Engineer: The target is the LTD domain of Drosophila melanogaster Lamin-C, and the binder is an antibody Fv.

Target sequence: SEYSVNAAAKGDLEIIEADVEGRFIKLHNKGTEEINLTGWQLTRIAGDEELAFKFSRGSKVLGGASVTIWSVDAGTAHDPPNNLVMKKKWPVANSMRSVLANADKEDVASYDRVR

Starting binder: VH: EVQLVESGGGLVQPGGSLRLSCAASGFTFSDDDMNWVRQAPGKGLEWVGEIKTKSKSYTTHYAESVKGRFTISRDDSKNSLYLQMNSLKTEDTAVYYCARNRGGYPDDGPRPRGYLPWGQGTTVTVSS VL: DIVMTQTPLSLSVTPGQPASISCKSSQSLLKSIGRYMLNWVLQKPGQSPQRLIYEVSMQYSGVPDRFSGSGSGTDFTLKISRVEAEDVGVYYCMQDLTLITFGQGTKLEIK

Modelled complex:
Amino acid sequence: SEYSVNAAAKGDLEIIEADVEGRFIKLHNKGTEEINLTGWQLTRIAGDEELAFKFSRGSKVLGGASVTIWSVDAGTAHDPPNNLVMKKKWPVANSMRSVLANADKEDVASYDRVR
Amino acid sequence: EVQLVESGGGLVQPGGSLRLSCAASGFTFSDDDMNWVRQAPGKGLEWVGEIKTKSKSYTTHYAESVKGRFTISRDDSKNSLYLQMNSLKTEDTAVYYCARNRGGYPDDGPRPRGYLPWGQGTTVTVSS
Amino acid sequence: DIVMTQTPLSLSVTPGQPASISCKSSQSLLKSIGRYMLNWVLQKPGQSPQRLIYEVSMQYSGVPDRFSGSGSGTDFTLKISRVEAEDVGVYYCMQDLTLITFGQGTKLEIK
């Protein structure tokens, strides 16, 4: 089936992958400076559902590094700072939007998969 | 299953008053802003007003056409939304729907997304 | 108030053919990066309104794949790739950036 991916970011932290089966969403810091994620929020919107993951105190991503936020049933161990397992499953649908907001509630990255 | 059930409609003379109710179930009512939307016979949808959640001090806003005459309130303990309509005019004749709107970011799991003026509505007829 | 203007106000379409409905807002509906607060609602004959699309292009569950939305800024479009008899009704665009306003509606009929 045909679909498109549309992604955007205001800074160095990008959403680079959103698994179509909802197993994870992956962020990548393309810059050289560490980014403090305390209070940031990653939200998935799919069909009728919306789910947010709020980064806990101490969350970070080093320059050049990635952080993956795994669904509860993905079979991956919680291993901060790079592998975070949330208590819920990322919802999925044919059209999905993932949005990253900073601690000030400003949306700074998005990743859409649209049919 | 999300349900919104409107009641309290009826026939009323111009200048009269009527109070509509909306009973909500299937979602955390207190987390969502609530709205009234109406549809005059043969016409399109018209937003009437909103009431925010407790965290936003239950702030209300109204369409210009009803401002000063209609008052929206809510009772979170009863999962109920109300519309007090005073000084009714024939132009207020419509089917009235209640609808929810998501407030803020969710903290603890998936929640229904979007705007839902869903239900059968309740009919208000303002006529001599 | 943000004014929403739909064109056309009426469409008559042969089954299997595409349909397109335009919606213009009096000001930008941009909320944040990549996010425009434009929604589409369908009211089938004799029924209450039902949701179709939120935030320009995101389908609600159960909405057929033949419905798609696009647009940005002040200009938005709903397309139905192959109209079916069940698609008859009135389509409204609706903004929820600042309060809520609806377009006038577009009546879709089968000819």
């Amino acid at each position: 089936s045909e679909y498109s991916v549309n992604a955007a970011a205001k800074g160095d932290l990008e959403i680079i992958e959103a698994d179509v089966e909802g197993r994870f969403i992956k962020l990548h810091n393309k810059g050289t400076e560490e980014i403090n994620l305390t209070g940031w929020q990653l939200t998935r919107i799919a069909g009728d559902e919306e789910l947010a993951f709020k980064f806990s105190r101490g969350s970070k991503v080093l320059g050049g590094a990635s952080v993956t936020i795994w669904s509860v049933d993905a079979g991956t161990a919680h291993d901060p700072p790079n592998n975070l397992v949330m208590k819920k499953k990322w919802p999925v649908a044919n059209s999905m939007r993932s949005v990253l907001a900073n601690a000030d509630k400003e949306d700074v990255a998005s990743y859409d998969r649209v049919r | 299953e999300v349900q919104l059930v409107e009641s309290g409609g009826g026939l009323v003379q111009p200048g009269g008053s009527l109070r509509l109710s909306c009973a909500a179930s299937g979602f955390t009512f207190s987390d969502d802003d609530m709205n009234w939307v109406r549809q005059a016979p043969g016409k399109g949808l018209e937003w009437v007003g909103e009431i925010k959640t407790k965290s936003k001090s239950y702030t209300t806003h109204y369409a210009e056409s009803v401002k000063g005459r209609f008052t929206i309130s809510r009772d979170d303990s009863k999962n109920s939304l109300y519309l007090q309509m005073n000084s009714l005019k024939t132009e207020d004749t419509a089917v009235y729907y209640c609808a929810r709107n998501r407030g803020g970011y969710p903290d603890d799991g998936p929640r229904p997304r979007g705007y839902l003026p869903w239900g059968q509505g309740t009919t208000v007829t303002v006529s001599s | 108030d943000i004014v929403m203007t739909q064109t056309p106000l009426s469409l008559s379409v042969t089954p299997g053919q595409p349909a397109s409905i335009s919606c213009k807002s009096s000001q930008s509906l941009l909320k944040s990066i990549g996010r425009y607060m434009l929604n589409w609602v369908l009211q089938k004959p004799g029924q209450s309104p039902q949701r179709l699309i939120y935030e320009v292009s995101m389908q609600y569950s159960g909405v057929p794949d033949r419905f798609s939305g696009s647009g940005s800024g002040t200009d938005f479009t709903l397309k139905i790739s192959r109209v079916e008899a069940e698609d008859v009704g009135v389509y409204y665009c609706m903004q929820d950036l600042t309060l809520i306003t609806f377009g006038q509606g577009t009546k879709l009929e089968i000819k």

Where is the site?

Analyst: It spans target strands and loops, including acidic D48, E49 and E50, hydrophobic I45, basic R97, and the stretch from N6 to K10. The heavy CDR-H3 loop and the light CDR-L1 and CDR-L2 loops supply most contacts. Numbering is sequential along each chain, and residues not marked heavy or light are the target's. Every structure and change in binding here is a prediction, not a measurement.

Engineer: Heavy P112, in CDR-H3, only grazes D48. True or false: heavy P112N would boost affinity.

Analyst: True, predicted affinity rises slightly. This variant becomes the incumbent, the best so far and the base for further replacements. The asparagine makes no lasting target contact, and heavy Y105 leaves Q41, so the contacts don't explain the gain.

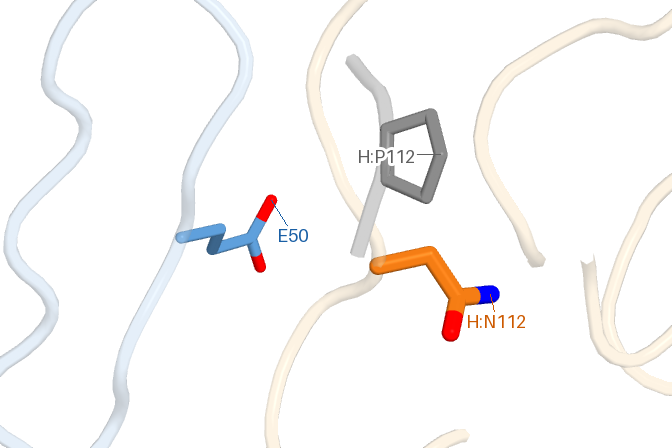
Heavy P112N near target E50, with the old binder laid onto the new pose, the old side chain gray, the new one orange and the target blue. Here and below, any dashes link polar atoms that lie close in one sampled model; the description keeps to bonds found in a majority of the models.

Engineer: Light S61, in CDR-L2, hydrogen-bonds to D48 through both backbone and side chain. Would light S61R disrupt binding?

Analyst: Yes, modelled binding weakens, so serine stays. Arginine forms salt bridges with D48 and E49 and bonds to the V92 backbone, but the pose shifts and heavy R102 loses its bridge to E50. The long side chain probably fits only by disturbing its surroundings.

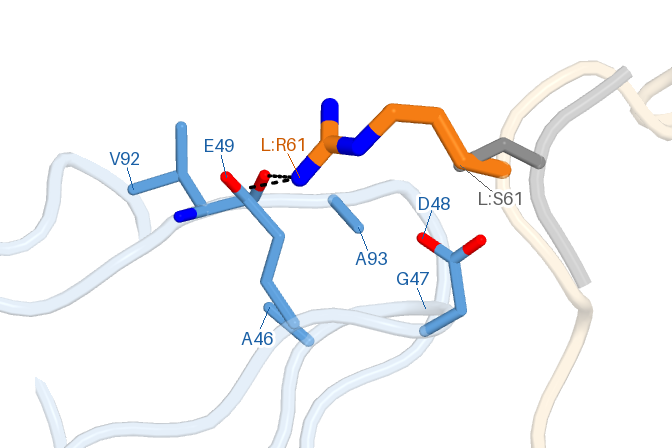
Light S61R with target D48, E49 and V92.

Engineer: Light M58, in CDR-L2, lies against S95, M96 and R97. Is light M58L enhancing, neutral or detrimental?

Analyst: Neutral in the prediction, and the incumbent stands. Leucine keeps those contacts and adds I45, while other contacts come and go. Either hydrophobic side chain seems to cover this patch adequately.

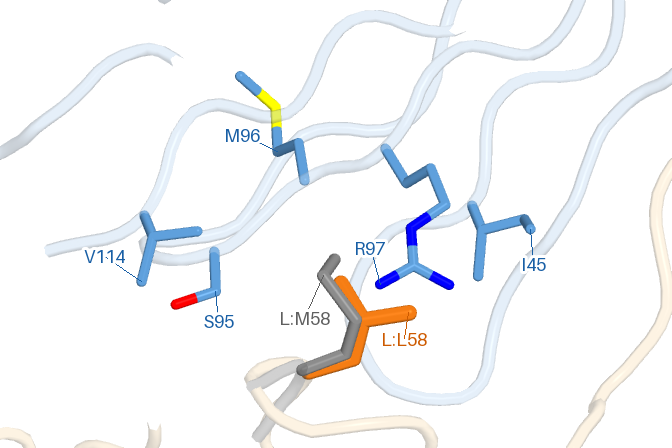
Light M58L with target I45, S95, M96 and R97.

Engineer: Heavy N112 has no consistent target partner. True or false: heavy N112D would raise affinity.

Analyst: False; computed affinity falls, and asparagine is kept. Aspartate finds no partner either, and heavy R102 loses its bridge to E50, although heavy D108 gains one to K54. Extra negative charge may be unwelcome near the acidic stretch, but no direct contact shows that.

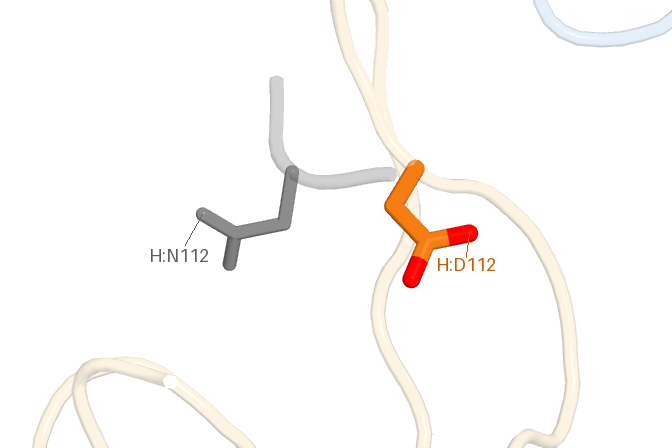
Heavy N112D, with the old binder laid onto the new pose and no target residue near enough to draw.

Engineer: Light G34, in CDR-L1, brushes R97, S110 and D112, and light S57, in CDR-L2, rests on V114. Would light G34N with light S57L disrupt binding?

Analyst: No, predicted binding improves, and both enter the incumbent. Asparagine hydrogen-bonds to N6 and S110. Leucine keeps V114 and bonds to S95 through its backbone, while heavy G114 gains a backbone bond with D48. New polar links and a better hydrophobic match could each help, but this variant doesn't separate them.

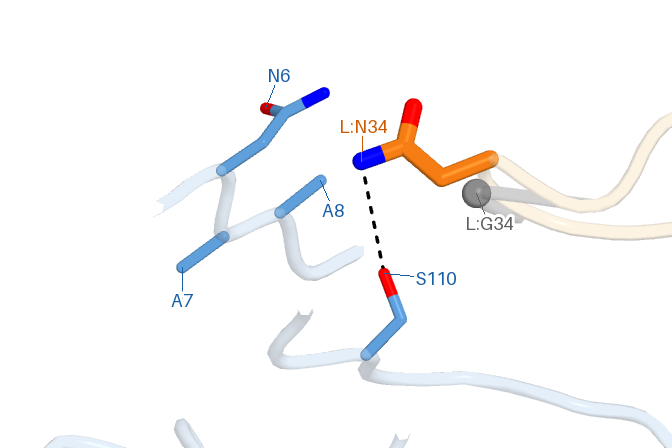
Light G34N with target N6, A7, A8 and S110.

Engineer: Heavy P110, in CDR-H3, sits against L51. How would you classify heavy P110Y?

Analyst: Slightly enhancing, as modelled, so it is carried forward. Tyrosine keeps L51, leans on K88 and hydrogen-bonds to the K89 backbone. Heavy G109 now pairs backbones with A52, and heavy R111 bridges to E50. Longer reach and better pairing along the strand may both contribute.

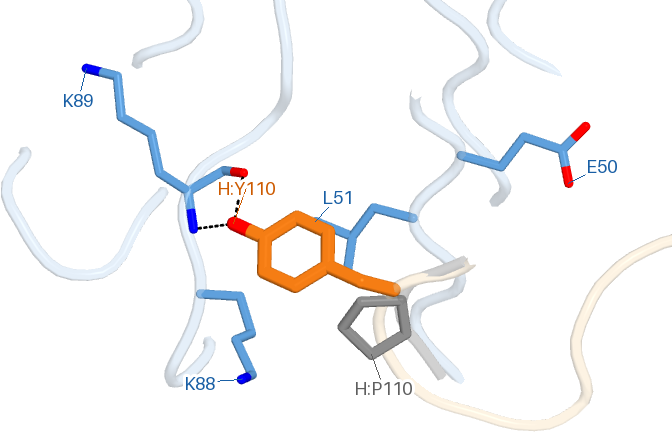
Heavy P110Y with target L51, K88 and K89.

Engineer: In this incumbent, light N34 only skims N6, A7, A8, R97, S110 and D112. True or false: the reversion light N34G would boost affinity.

Analyst: False; expected affinity drops, so asparagine remains. Glycine no longer reaches N6, A7 or A8, and heavy Y110 slips off L51. This suggests that a side chain here matters even when its contacts look faint.

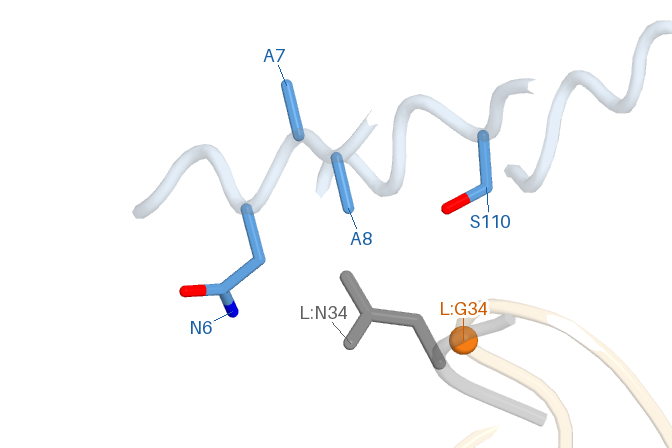
Light N34G with target N6, A7, A8 and S110.

Engineer: In CDR-H3, heavy D107 lightly touches Q41, A52, K54 and K105, and heavy Y115 grazes D48. Would heavy D107P with heavy Y115R disrupt binding?

Analyst: No, predicted binding looks undisturbed, and neither is adopted. Proline holds no stable contact, and arginine still only grazes D48. The positive charge forms no salt bridge, which may be why the pair adds nothing.

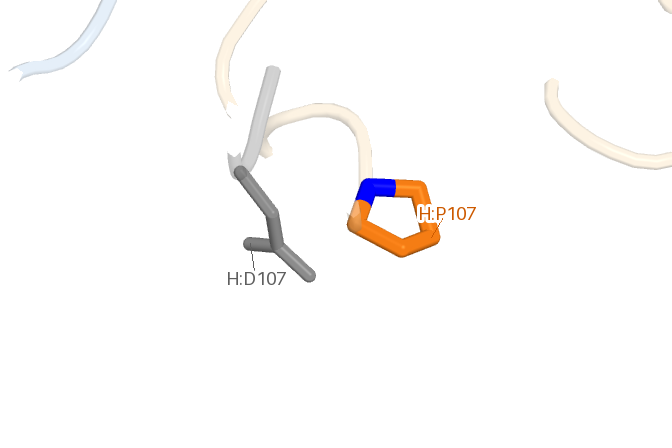
Heavy D107P, with the old binder overlaid on the new pose and no target residue within drawing range.

Engineer: Light Y60, in CDR-L2, has marginal contact with D48. Is light Y60R enhancing, neutral or detrimental?

Analyst: Neutral, by prediction, so tyrosine stays. Arginine makes a salt bridge with D48, but heavy R111 loses its bridge to E50 and heavy R113 stops leaning on D48. The gains and losses plausibly cancel.

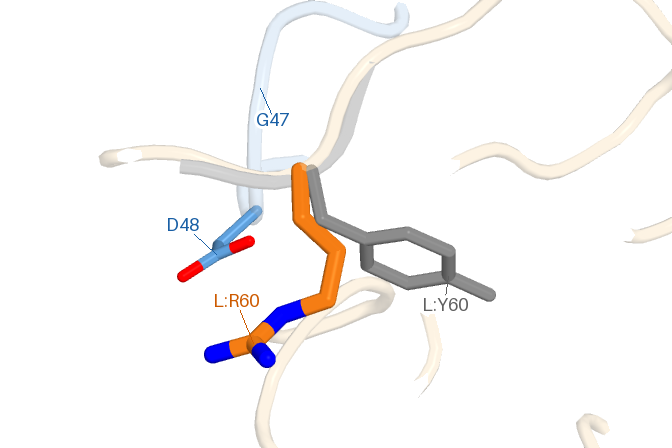
Light Y60R with target G47 and D48.

Engineer: Heavy R111, in CDR-H3, holds E50 by a backbone hydrogen bond and a salt bridge. True or false: heavy R111K would increase affinity.

Analyst: False; computed affinity stays level, and the incumbent holds. Lysine keeps the backbone bond without the salt bridge, which suggests that this bridge contributes little.

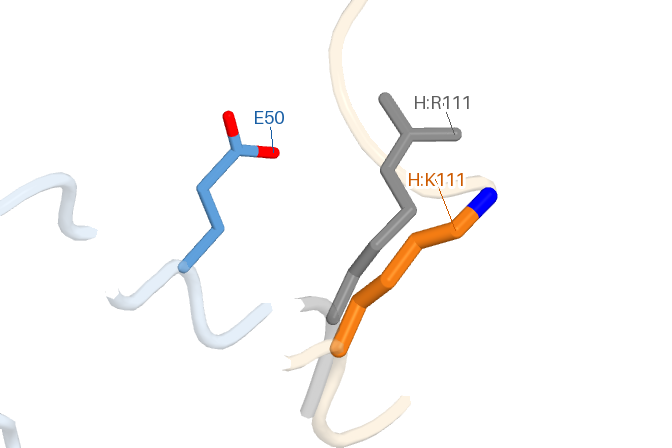
Heavy R111K with target E50.

Engineer: Back to light N34 and its loose contacts around N6 and S110. Would light N34M disrupt binding?

Analyst: No, modelled binding is about the same, so asparagine is retained. Methionine settles against N6, A7, A8, S110 and D112, while light L57 loses its bond to S95. Since glycine does worse than either, filling this space seems more important than polarity.

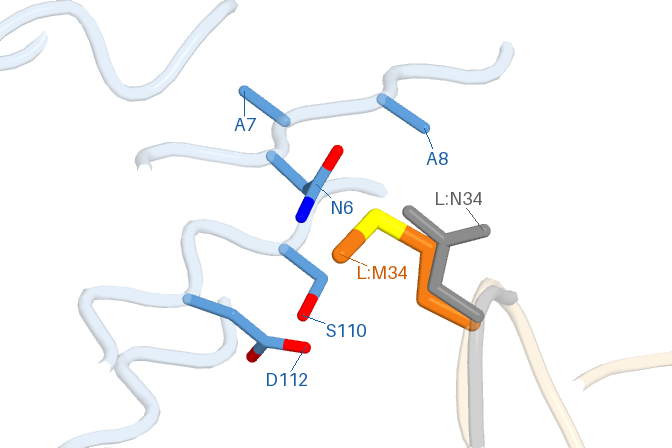
Light N34M with target N6, A8, S110 and D112.

Engineer: Heavy Y110 contacts L51 and K88 and bonds to the K89 backbone. How would you classify heavy Y110E?

Analyst: Neutral in predicted affinity, and tyrosine stays. Glutamate keeps L51 and forms a salt bridge with K88, but gives up the K89 bond and approaches the like-charged E49. Attraction and repulsion may balance.

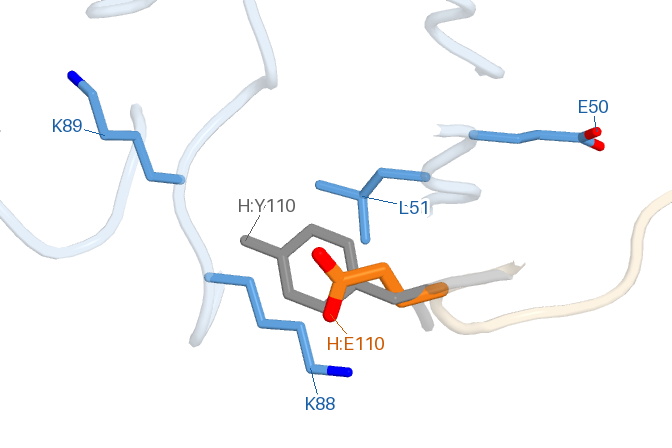
Heavy Y110E with target L51, K88 and K89.

Engineer: Heavy D107 skims Q41, A52, K54 and K105, and light Y60 skims D48. True or false: heavy D107P with light Y60H would boost affinity.

Analyst: False; expected affinity holds level, and neither is kept. Histidine hydrogen-bonds to D48, proline brushes Q41 and A52, and heavy Y105 gains contacts, but light L57 loses its S95 bond. Another partner for D48 again seems to offer little.

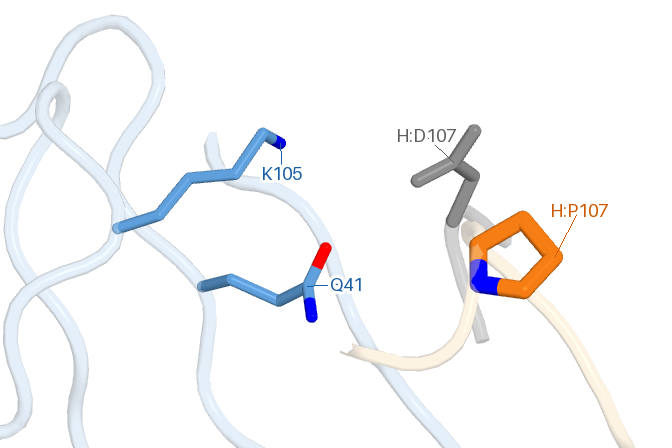
Heavy D107P with target Q41 and K105.

Engineer: Would heavy D107P alone, replacing that same loosely engaged aspartate, disrupt binding?

Analyst: No, computed binding is much the same, leaving the incumbent in place. Proline grazes Q41, E50 and A52. Heavy Y105 takes over hydrogen bonding to Q41 from heavy P106, and heavy Y110 eases off L51 and K88. The position appears to tolerate either residue.

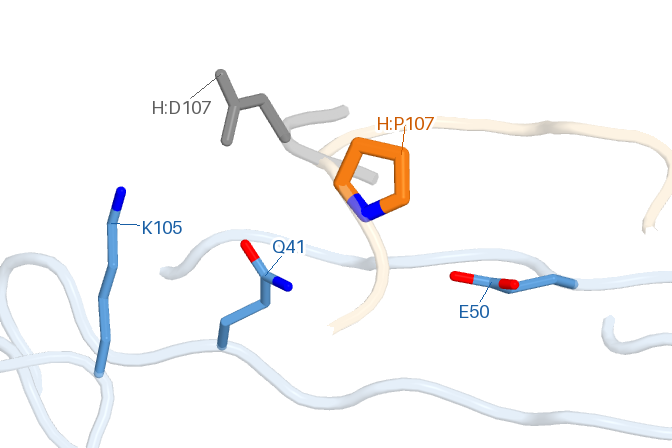
Heavy D107P with target Q41, E50 and K105.

Engineer: Heavy Y110 engages L51, K88 and K89, while light L57 rests on V114 and bonds to S95. Is heavy Y110E with light L57R enhancing, neutral or detrimental?

Analyst: Detrimental, as predicted, so both are dropped. Glutamate lies against K88 without a salt bridge. Arginine keeps V114, bonds to N6 and bridges to D112, but sits near the positive R97, and light Y54 and light M58 both lose I45. Heavy Y110E alone is neutral, so the likely cause is the arginine or the combination, perhaps through repulsion from R97.

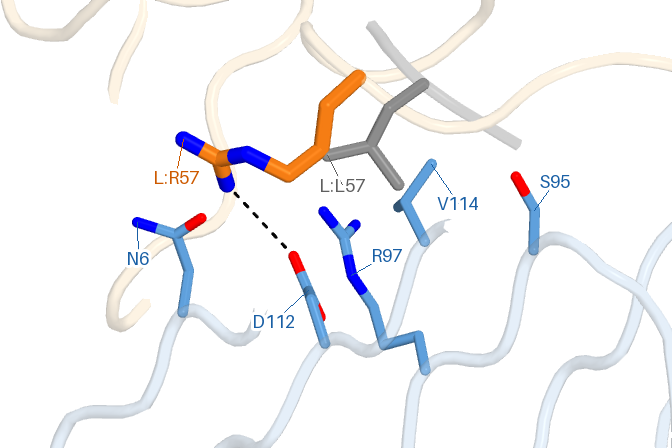
Light L57R with target N6, R97, D112 and V114.

Engineer: Heavy G109, in CDR-H3, pairs backbones with A52. True or false: heavy G109D would raise affinity.

Analyst: False; modelled affinity goes down, and glycine stays. Aspartate keeps the backbone bond and adds a salt bridge with K88, while heavy R111 loses its bridge to E50. Neutral variants lose that bridge too, so the contacts leave the drop unexplained. The loop may need glycine's flexibility.

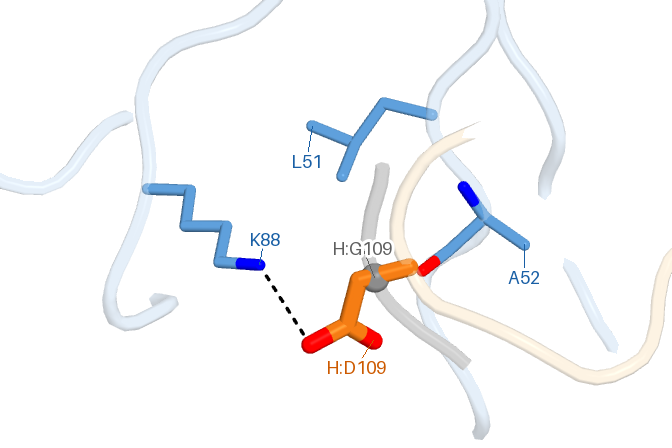
Heavy G109D with target L51, A52 and K88.

Engineer: Which design is best overall?

Analyst: The incumbent carrying heavy P110Y, heavy P112N, light G34N and light S57L. Its predicted binding is far better than the start's, and its interface is modelled with confidence.

Final binder: VH: EVQLVESGGGLVQPGGSLRLSCAASGFTFSDDDMNWVRQAPGKGLEWVGEIKTKSKSYTTHYAESVKGRFTISRDDSKNSLYLQMNSLKTEDTAVYYCARNRGGYPDDGYRNRGYLPWGQGTTVTVSS VL: DIVMTQTPLSLSVTPGQPASISCKSSQSLLKSINRYMLNWVLQKPGQSPQRLIYEVLMQYSGVPDRFSGSGSGTDFTLKISRVEAEDVGVYYCMQDLTLITFGQGTKLEIK

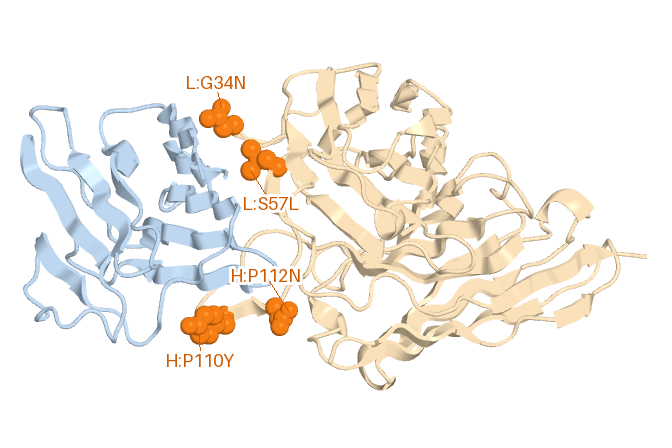
The whole final complex, with the target pale blue, the binder pale orange and side chains that differ from the start as orange spheres.

Engineer: What does this target want from a binder?

Analyst: The predictions favor a CDR-H3 that pairs backbones with the target: heavy G109 with A52, heavy R111 with E50, and heavy R113 and heavy G114 with D48. Heavy R102 and heavy R113 complement the charge of E50, as light E55 does for R97. Heavy Y105 covers T43, I45 and V99, and light I33 covers the patch around A8 and V108, though no variant tests these side chains.

Among the positions varied, the predictions favor asparagine or methionine at light 34, alongside leucine at light 57, methionine or leucine at light 58, and a small hydrogen-bonding serine at light 61. They prefer glycine at heavy 109, a side chain reaching L51 and K88 at heavy 110, and asparagine at heavy 112.

They disfavor glycine at light 34, aspartate at heavy 109 or 112, and arginine at light 61 and probably light 57. Above all, they discourage adding charge just to gain a salt bridge: several replacements form one, yet none of those improves predicted binding.